# Mutating a minibinder against a PD-(D/E)XK endonuclease-like protein

Our target is a PD-(D/E)XK endonuclease-like domain-containing protein from Archaeoglobales.

Target sequence: MIEVDVGRNIRNELRKLLKTYRPSQLDEQLTTACPFYEPENRELTSAYRLIHDMAKSKILVKLQMKLDEISVVSELPLEFGRVDGAAGNEIVLTSKDSDIFLFIEIKTGNVKLVQPAIYTILRGTKTLVAELRTGDILTINVSLAEKIVEELLEHMKAQEILRESGKKIPGSECRYCGADCEFRESVKWKWSVDPLKSLPDILGNVDTVVDKIAAEISREIQNRSKRVCEAEA

Starting minibinder: MEEFDFEKIEKEMDEIVEKKRERFKDENVLLYLLRHKLFFKFKIYESLLPPDSEDRKKLRKILERKAKEYGLENI

Computed backbone of the complex, before any changes:
Amino acid sequence: MIEVDVGRNIRNELRKLLKTYRPSQLDEQLTTACPFYEPENRELTSAYRLIHDMAKSKILVKLQMKLDEISVVSELPLEFGRVDGAAGNEIVLTSKDSDIFLFIEIKTGNVKLVQPAIYTILRGTKTLVAELRTGDILTINVSLAEKIVEELLEHMKAQEILRESGKKIPGSECRYCGADCEFRESVKWKWSVDPLKSLPDILGNVDTVVDKIAAEISREIQNRSKRVCEAEA
Amino acid sequence: MEEFDFEKIEKEMDEIVEKKRERFKDENVLLYLLRHKLFFKFKIYESLLPPDSEDRKKLRKILERKAKEYGLENI
């Protein structure tokens, strides 16, 4: 009873935030200290976008070729955004959650977990987050997604308290801030990750990521078949 | 003019790490959240100190040492 009420409260608070913020913007809020930060579109260079889209397309095409008995789709629309990819049985835009095995999120820069956690918690569908610079995969199930969203909610509450002080806290994130602010011109900024410098690692890890994602999809198929066999026995 | 209590700050960082390790068992999730939580605390404390002050330089060194101790990448 109490755990069910906590989960429902987290979803209610998250939906309130989603009236104001897109999931990607909530990722930005978690990375900022300034309570007056106004998230804005951060896709600033075509090279960054091209690298991400190229890597995503290579991975999803290779996955579909490797697992021809399932559907692998790109850019699946969701209520509050779209996910890089999804795998399942005949996936259609209006299909039930039961037709989708998992979501796939491709990261070519810094790993961000709030956006995939939001998709996971609202759809009840786990997400594989693939970091191409390392070739690592992270699985976000519903339970982990709830904990990540709780961390976001705690952060937003702390920012609200700081906002009452009126104090701005400048940092490298100011280059992305939409606010008309005196600190924008005075803050020096560095990329923490440069996709162009990471391109060899990103390309070199594509096959590793494909193999890891395919293994997770195969495990999900086996688990679903096992549950069906046990229920019929 | 009370001096900044660096020992208390370092203890607080250790307590944040301990609490998050109890909650998050996956090391990648843990490190992702610690990076942002410790960065948040660092920026708050940094904002309380004058720019270019010796205390601000000391705080930055403490953060860098603690980040390495916790296995975090760039902060």

Every structure here is predicted, and each mutation's effect is read from a computed interface score, not measured.

## Step 1: D26F

We begin in a binder loop, where Asp26 just grazes the target's Leu138. With phenylalanine there, the design ranks worse, so our starting sequence remains the baseline. The model cannot place this variant reliably. Perhaps a large hydrophobic ring suits the loop poorly, even with a leucine nearby.

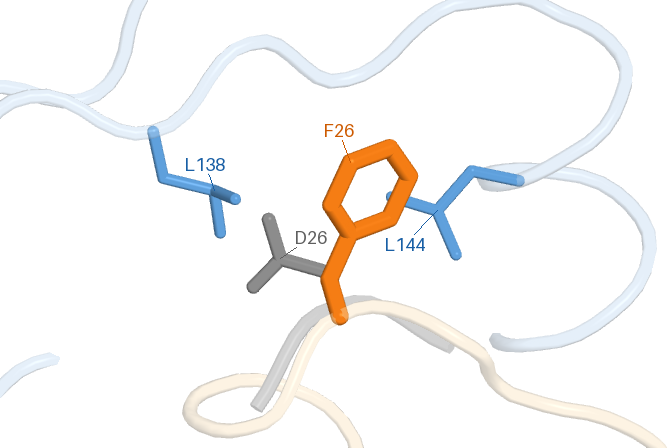
D26F beside the target's Leu138 and Leu144, with the old side chain gray, the new one orange and target residues blue. Here and below, any dashes link polar atoms that lie close in one sampled model; only those that persist from model to model count as bonds in the text.

## Step 2: K43V/L48W

Now to the binder's second helix. Lys43 lies against the target's Ala33 and Ile169 and hydrogen-bonds to the backbone of Pro170, while Leu48 brushes the target's Lys167.

The pair is far inferior by the score and yields no trustworthy complex. Valine lacks lysine's reach and amino group, and tryptophan adds bulk, so either could be responsible.

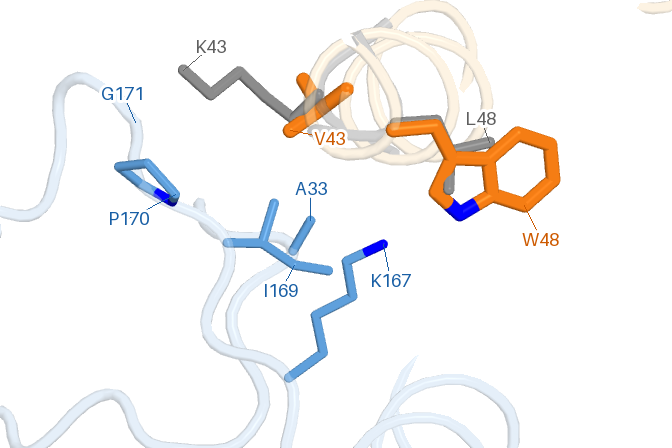
K43V/L48W with the target's Ala33, Lys167, Ile169 and Pro170.

## Step 3: R23Q

Arg23, in the binder's first helix, touches the target's Lys147, hydrogen-bonds to it through the backbone, and forms a salt bridge with Glu150. Glutamine ranks about the same, and we keep arginine.

Gln23 only skims the target's Lys147 and Glu151, and the binder's Val29 loses contact with the target's Leu113. The salt bridge seems to contribute little, as is common where water competes for the charges.

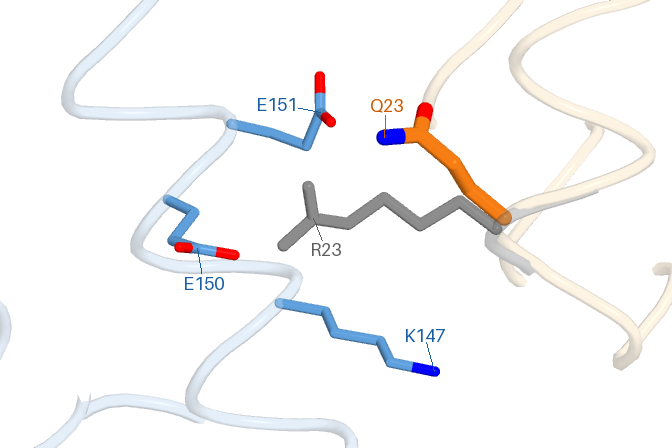
R23Q near the target's Lys147, Glu150 and Glu151.

## Step 4: Y32V/L33Y

Here are two neighbors on the second helix. Tyr32 rests against the target's Leu30, Lys112 and Leu113, with hydrogen bonds to Asp27 and the Leu113 backbone. Leu33 meets the target's Glu151.

Together, the mutations are predicted to weaken binding greatly, and the binder's placement becomes uncertain. Valine cannot supply tyrosine's ring or hydroxyl, and a larger residue at 33 may crowd the interface, but we cannot separate those effects.

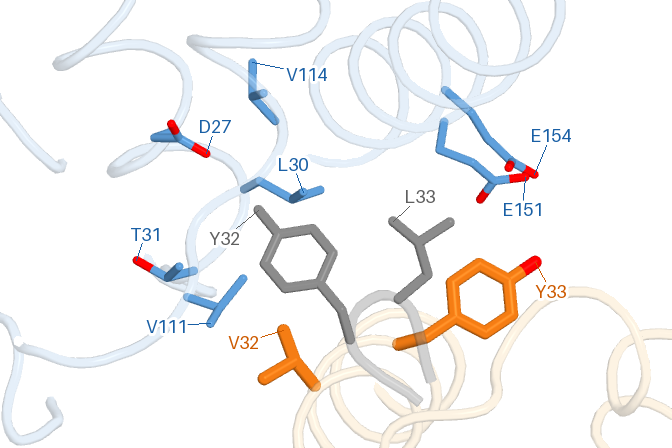
Y32V/L33Y laid onto the earlier design's pose, with the target's Asp27, Leu30, Thr31 and Glu151.

## Step 5: F24M

The binder's loop residue Phe24 sits against the target's Leu144, Lys147 and Glu151. Swap in methionine, and the design ranks worse.

Met24 keeps the first two partners but misses Glu151. The binder's Asp26 picks up the target's Leu144, while its Arg23 and Val29 lose some packing. A flexible chain probably fills this spot less well than a flat ring.

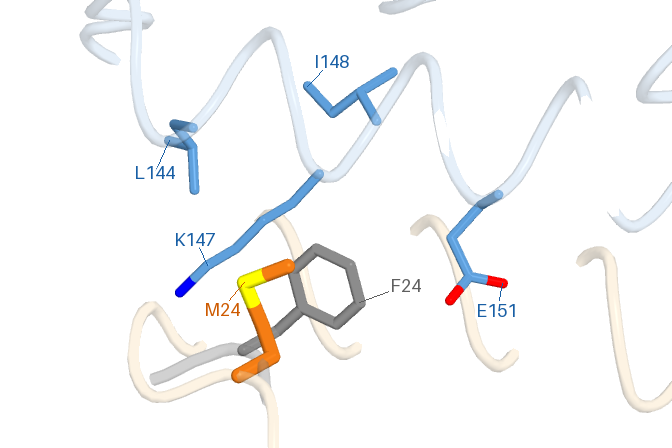
F24M among the target's Leu144, Lys147, Ile148 and Glu151.

## Step 6: L33Y/S47A

This step pairs Leu33, which contacts the target's Glu151, with Ser47, farther along the second helix. The serine touches the target's Ile169 and has a backbone hydrogen bond with Lys167.

The variant ranks far worse, with no dependable binding arrangement. Both designs containing L33Y have now fallen sharply, which casts suspicion on that tyrosine, although each carries another mutation.

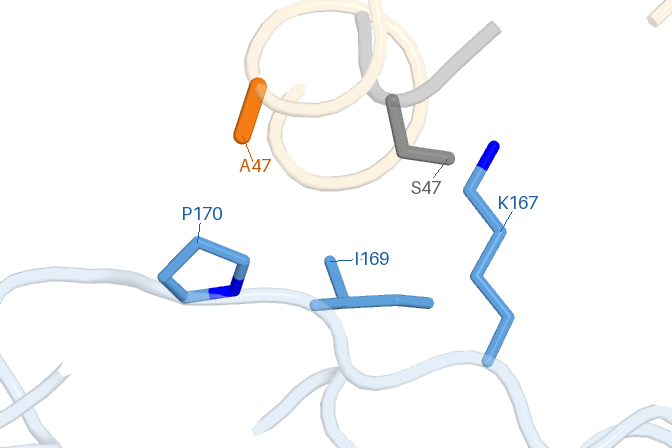
S47A laid onto the earlier design's pose, beside the target's Lys167, Ile169 and Pro170.

## Step 7: F24Y/F39T

We return to Phe24, against the target's Leu144, Lys147 and Glu151, and also change Phe39, a second-helix residue in faint contact with the target's Thr31 and Glu173. This combination is superior by the score, and both mutations enter the baseline.

Tyr24 retains all three partners and adds hydrogen bonds to Glu151 and the Lys147 backbone. Thr39 makes no lasting contact. The binder's Lys20 and Arg23 shed some interactions, including Lys20's salt bridge to the target's Glu154. The new hydroxyl is a plausible cause of the gain, but this step alone cannot establish that.

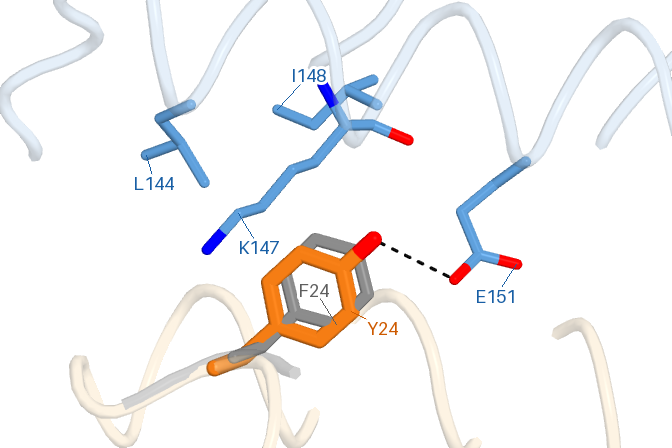
F24Y with the target's Leu144, Lys147, Ile148 and Glu151.

## Step 8: Y32Q/S47W

In the new baseline, Tyr32 keeps its hydrogen bonds to the target's Asp27 and Leu113 and lies along Leu30 and Val111 through Leu113. Ser47 now only brushes the target's Lys167.

Changing both is predicted to weaken binding severely, and the model settles on no convincing complex. Glutamine can hydrogen-bond but offers no aromatic surface. That may matter, though the bulky tryptophan could also be to blame.

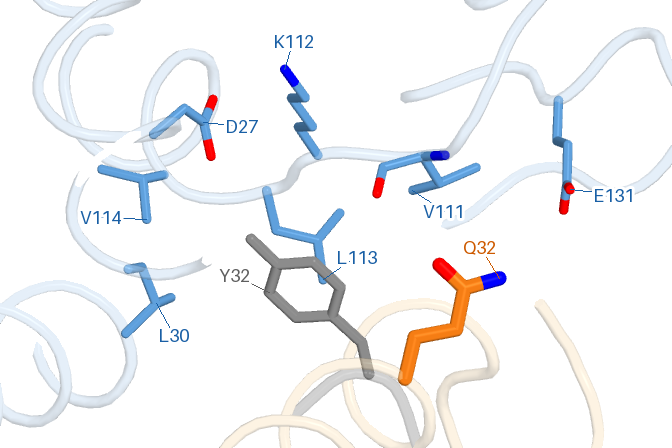
Y32Q laid onto the earlier design's pose, near the target's Asp27, Leu30, Lys112 and Leu113.

## Step 9: Y24F

What happens if we remove just the hydroxyl of the binder's Tyr24, which hydrogen-bonds to the target's Glu151 and Lys147 backbone? The design ranks far worse.

Phe24 still touches the target's Leu144, Lys147 and Glu151, but both hydrogen bonds disappear. This comparison isolates the hydroxyl and suggests that it drives the gain in step 7.

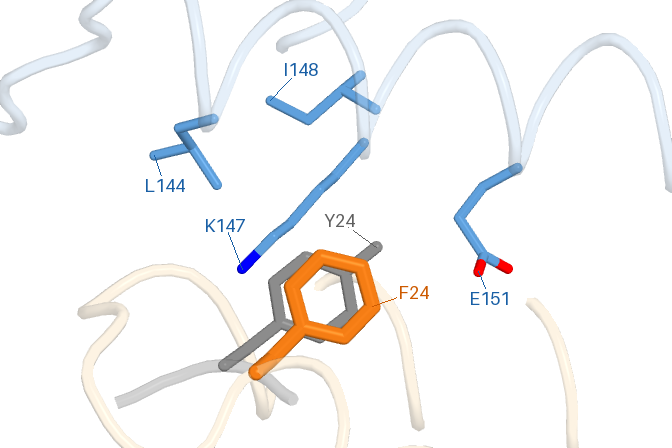
Y24F against the target's Leu144, Lys147 and Glu151.

## Step 10: Y24W

Next, tryptophan takes over from Tyr24, with its ring against the target's Leu144 and its two hydrogen bonds. By the score, the result is far inferior.

Trp24 contacts the target's Leu144 and Lys147 but loses Glu151 and both bonds, and the binder's Arg23 no longer rests on Lys147. Tryptophan has a hydrogen-bond donor too, but apparently in the wrong place.

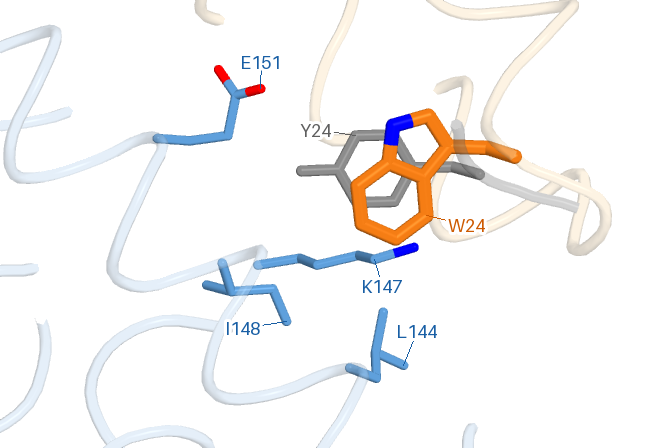
Y24W alongside the target's Leu144, Lys147 and Glu151.

## Step 11: S47W

The binder's Ser47, in light contact with the target's Lys167, now becomes tryptophan on its own. This ranks worse.

Yet Trp47 lies against the target's Lys167 and Ile169, and the binder's Phe40 gains contact with the target's Gln159, so the contacts do not explain the decline. The drop is smaller than in step 8, suggesting that Y32Q adds a cost there.

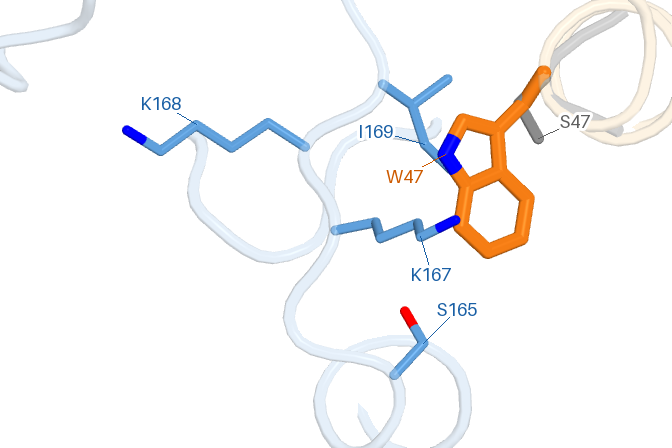
S47W near the target's Ser165, Lys167, Lys168 and Ile169.

## Step 12: Y24M/D26K

Two binder loop residues change together: Tyr24, hydrogen-bonded to the target's Lys147 and Glu151, and Asp26, at the edge of the target's Leu138. Predicted binding is much weaker, and the complex is too uncertain to read.

Losing tyrosine's ring and hydroxyl could account for this, so we learn little about lysine at 26.

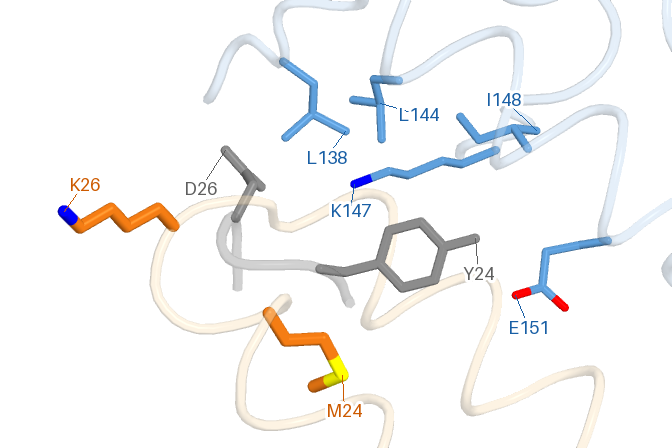
Y24M/D26K laid onto the earlier design's pose, with the target's Leu138, Leu144, Lys147 and Glu151.

## Step 13: D26N

Asp26, still grazing the target's Leu138, becomes asparagine, which has a similar shape and no charge. The design ranks better, and D26N joins the baseline.

Asn26 touches Leu138 just as lightly, while the distant binder residue Phe40 gains the target's Gln159. Those contacts offer no clear explanation. Given step 1, the loop may prefer a side chain that is small and polar but neutral.

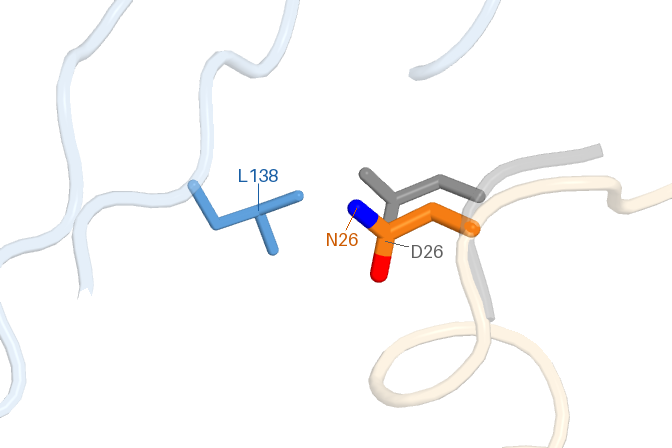
D26N beside the target's Leu138.

## Step 14: Y24F/K58R

Tyr24, with its bonds to the target's Lys147 and Glu151, again becomes phenylalanine. Lys58, on the binder's third helix and without a regular target partner, becomes arginine. The pair is inferior by the score.

Phe24 preserves the packing but neither hydrogen bond, and Arg58 stays clear of the target. As in step 9, the missing hydroxyl is the likely cause.

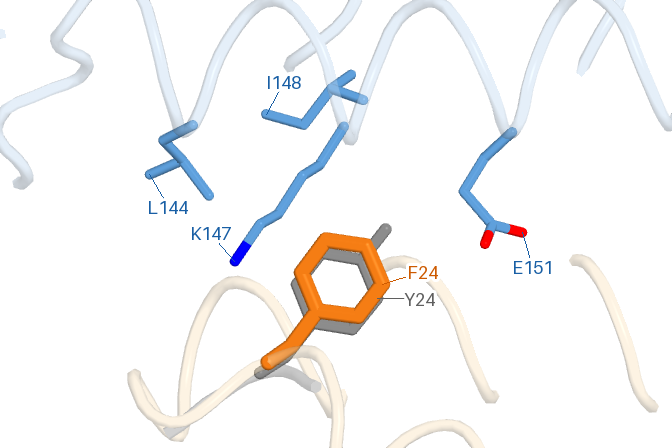
Y24F with the target's Leu144, Lys147, Ile148 and Glu151.

## Step 15: H36N

His36, on the binder's second helix, leans against the target's Leu30 and Thr31. Asparagine here is predicted to weaken binding substantially.

Asn36 reaches only Leu30, and the binder's Lys43 loses its contact with the target's Ile169. Histidine's ring probably spans a surface that the smaller amide cannot cover.

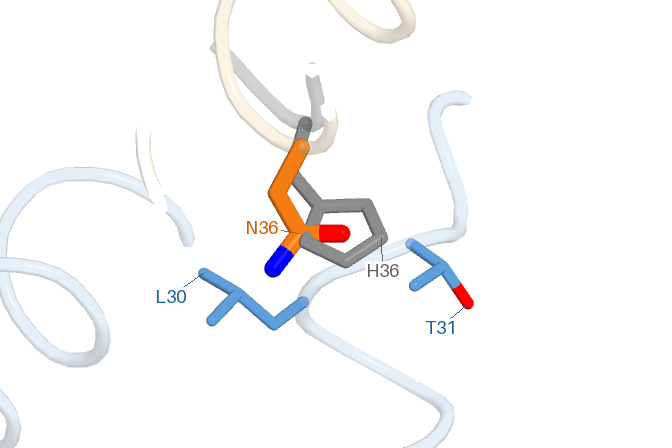
H36N next to the target's Leu30 and Thr31.

## Step 16: T39Y

Thr39, on the same helix, has no consistent contact with the target. Replacing it with tyrosine is predicted to strengthen binding, and this becomes our baseline.

Tyr39 lies against the target's Thr32 and Glu173 and hydrogen-bonds to Glu173 and the Ser172 backbone. The binder's Lys43 regains its bond to the target's Pro170 backbone, and its Ser47 again meets the target's Ile169. Tyrosine seems to combine the reach that threonine lacks with a hydroxyl that the original phenylalanine lacks.

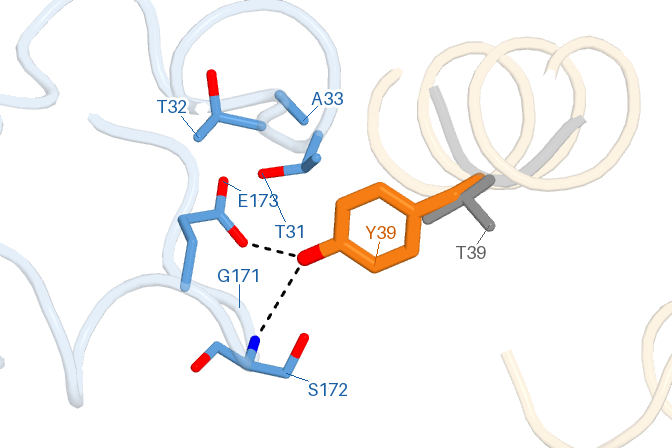
T39Y among the target's Thr31, Thr32, Ser172 and Glu173.

## Step 17: E3N

Glu3 sits in a loop at the binder's N-terminus, with no persistent target contact. With asparagine, the ranking is essentially unchanged, so glutamate stays. Asn3 finds no partner either, which fits a position outside the interface.

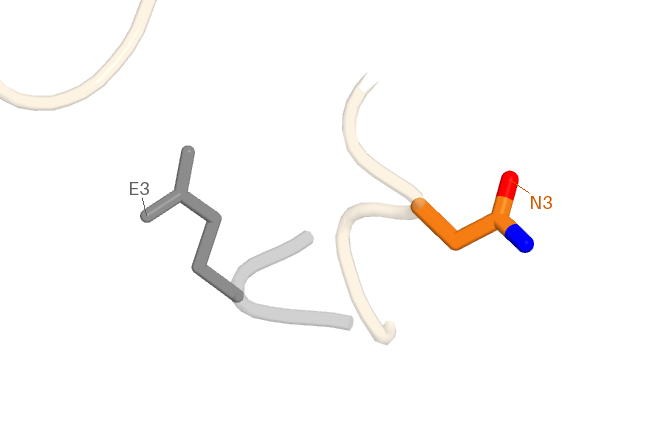
E3N with the old binder laid onto the new pose and no target residue close enough to draw.

## What this target wants from a binder

The best design comes from step 16 and carries F24Y/D26N/F39Y relative to the start. It ranks far better than the starting design, and its interface is predicted with confidence.

Final sequence: MEEFDFEKIEKEMDEIVEKKRERYKNENVLLYLLRHKLYFKFKIYESLLPPDSEDRKKLRKILERKAKEYGLENI

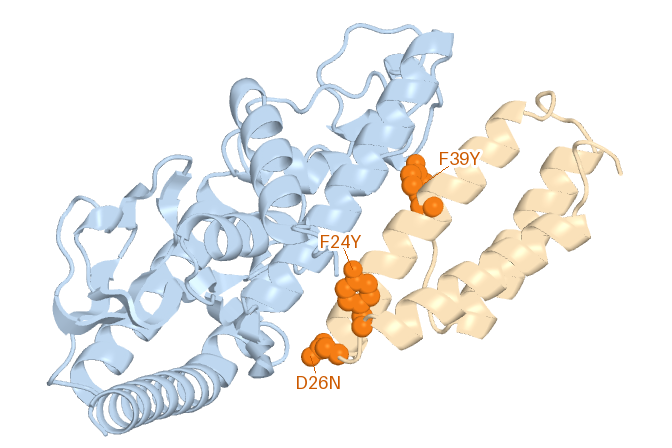
The whole final complex, with the target pale blue, the binder pale orange and the side chains that differ from the start as orange spheres.

The predictions favor tyrosine at binder positions 24 and 39. Each ring rests on the target while the residue hydrogen-bonds to a glutamate and to nearby backbone: Glu151 and Lys147 for Tyr24, Glu173 and Ser172 for Tyr39. At binder position 26, they favor small, neutral asparagine.

They also favor keeping the second helix's contact face, including the His36 ring against the target's Leu30 and Thr31. The binder's Tyr32, Leu33 and Lys43 look worth preserving, though we only see them changed in pairs. Its Val29, Phe40 and Ile44 supply hydrophobic contacts with the target's Leu138, Leu144 and Leu162, but remain untested. Binder positions 3 and 23 appear more tolerant.

What the predictions discourage in the binder is phenylalanine, methionine or tryptophan in place of Tyr24, shrinking His36 to asparagine, and bulky rings at 26 or 47. Extra contact alone is not enough here: the modelled gains are clearest where a ring fits the surface and its hydroxyl finds partners.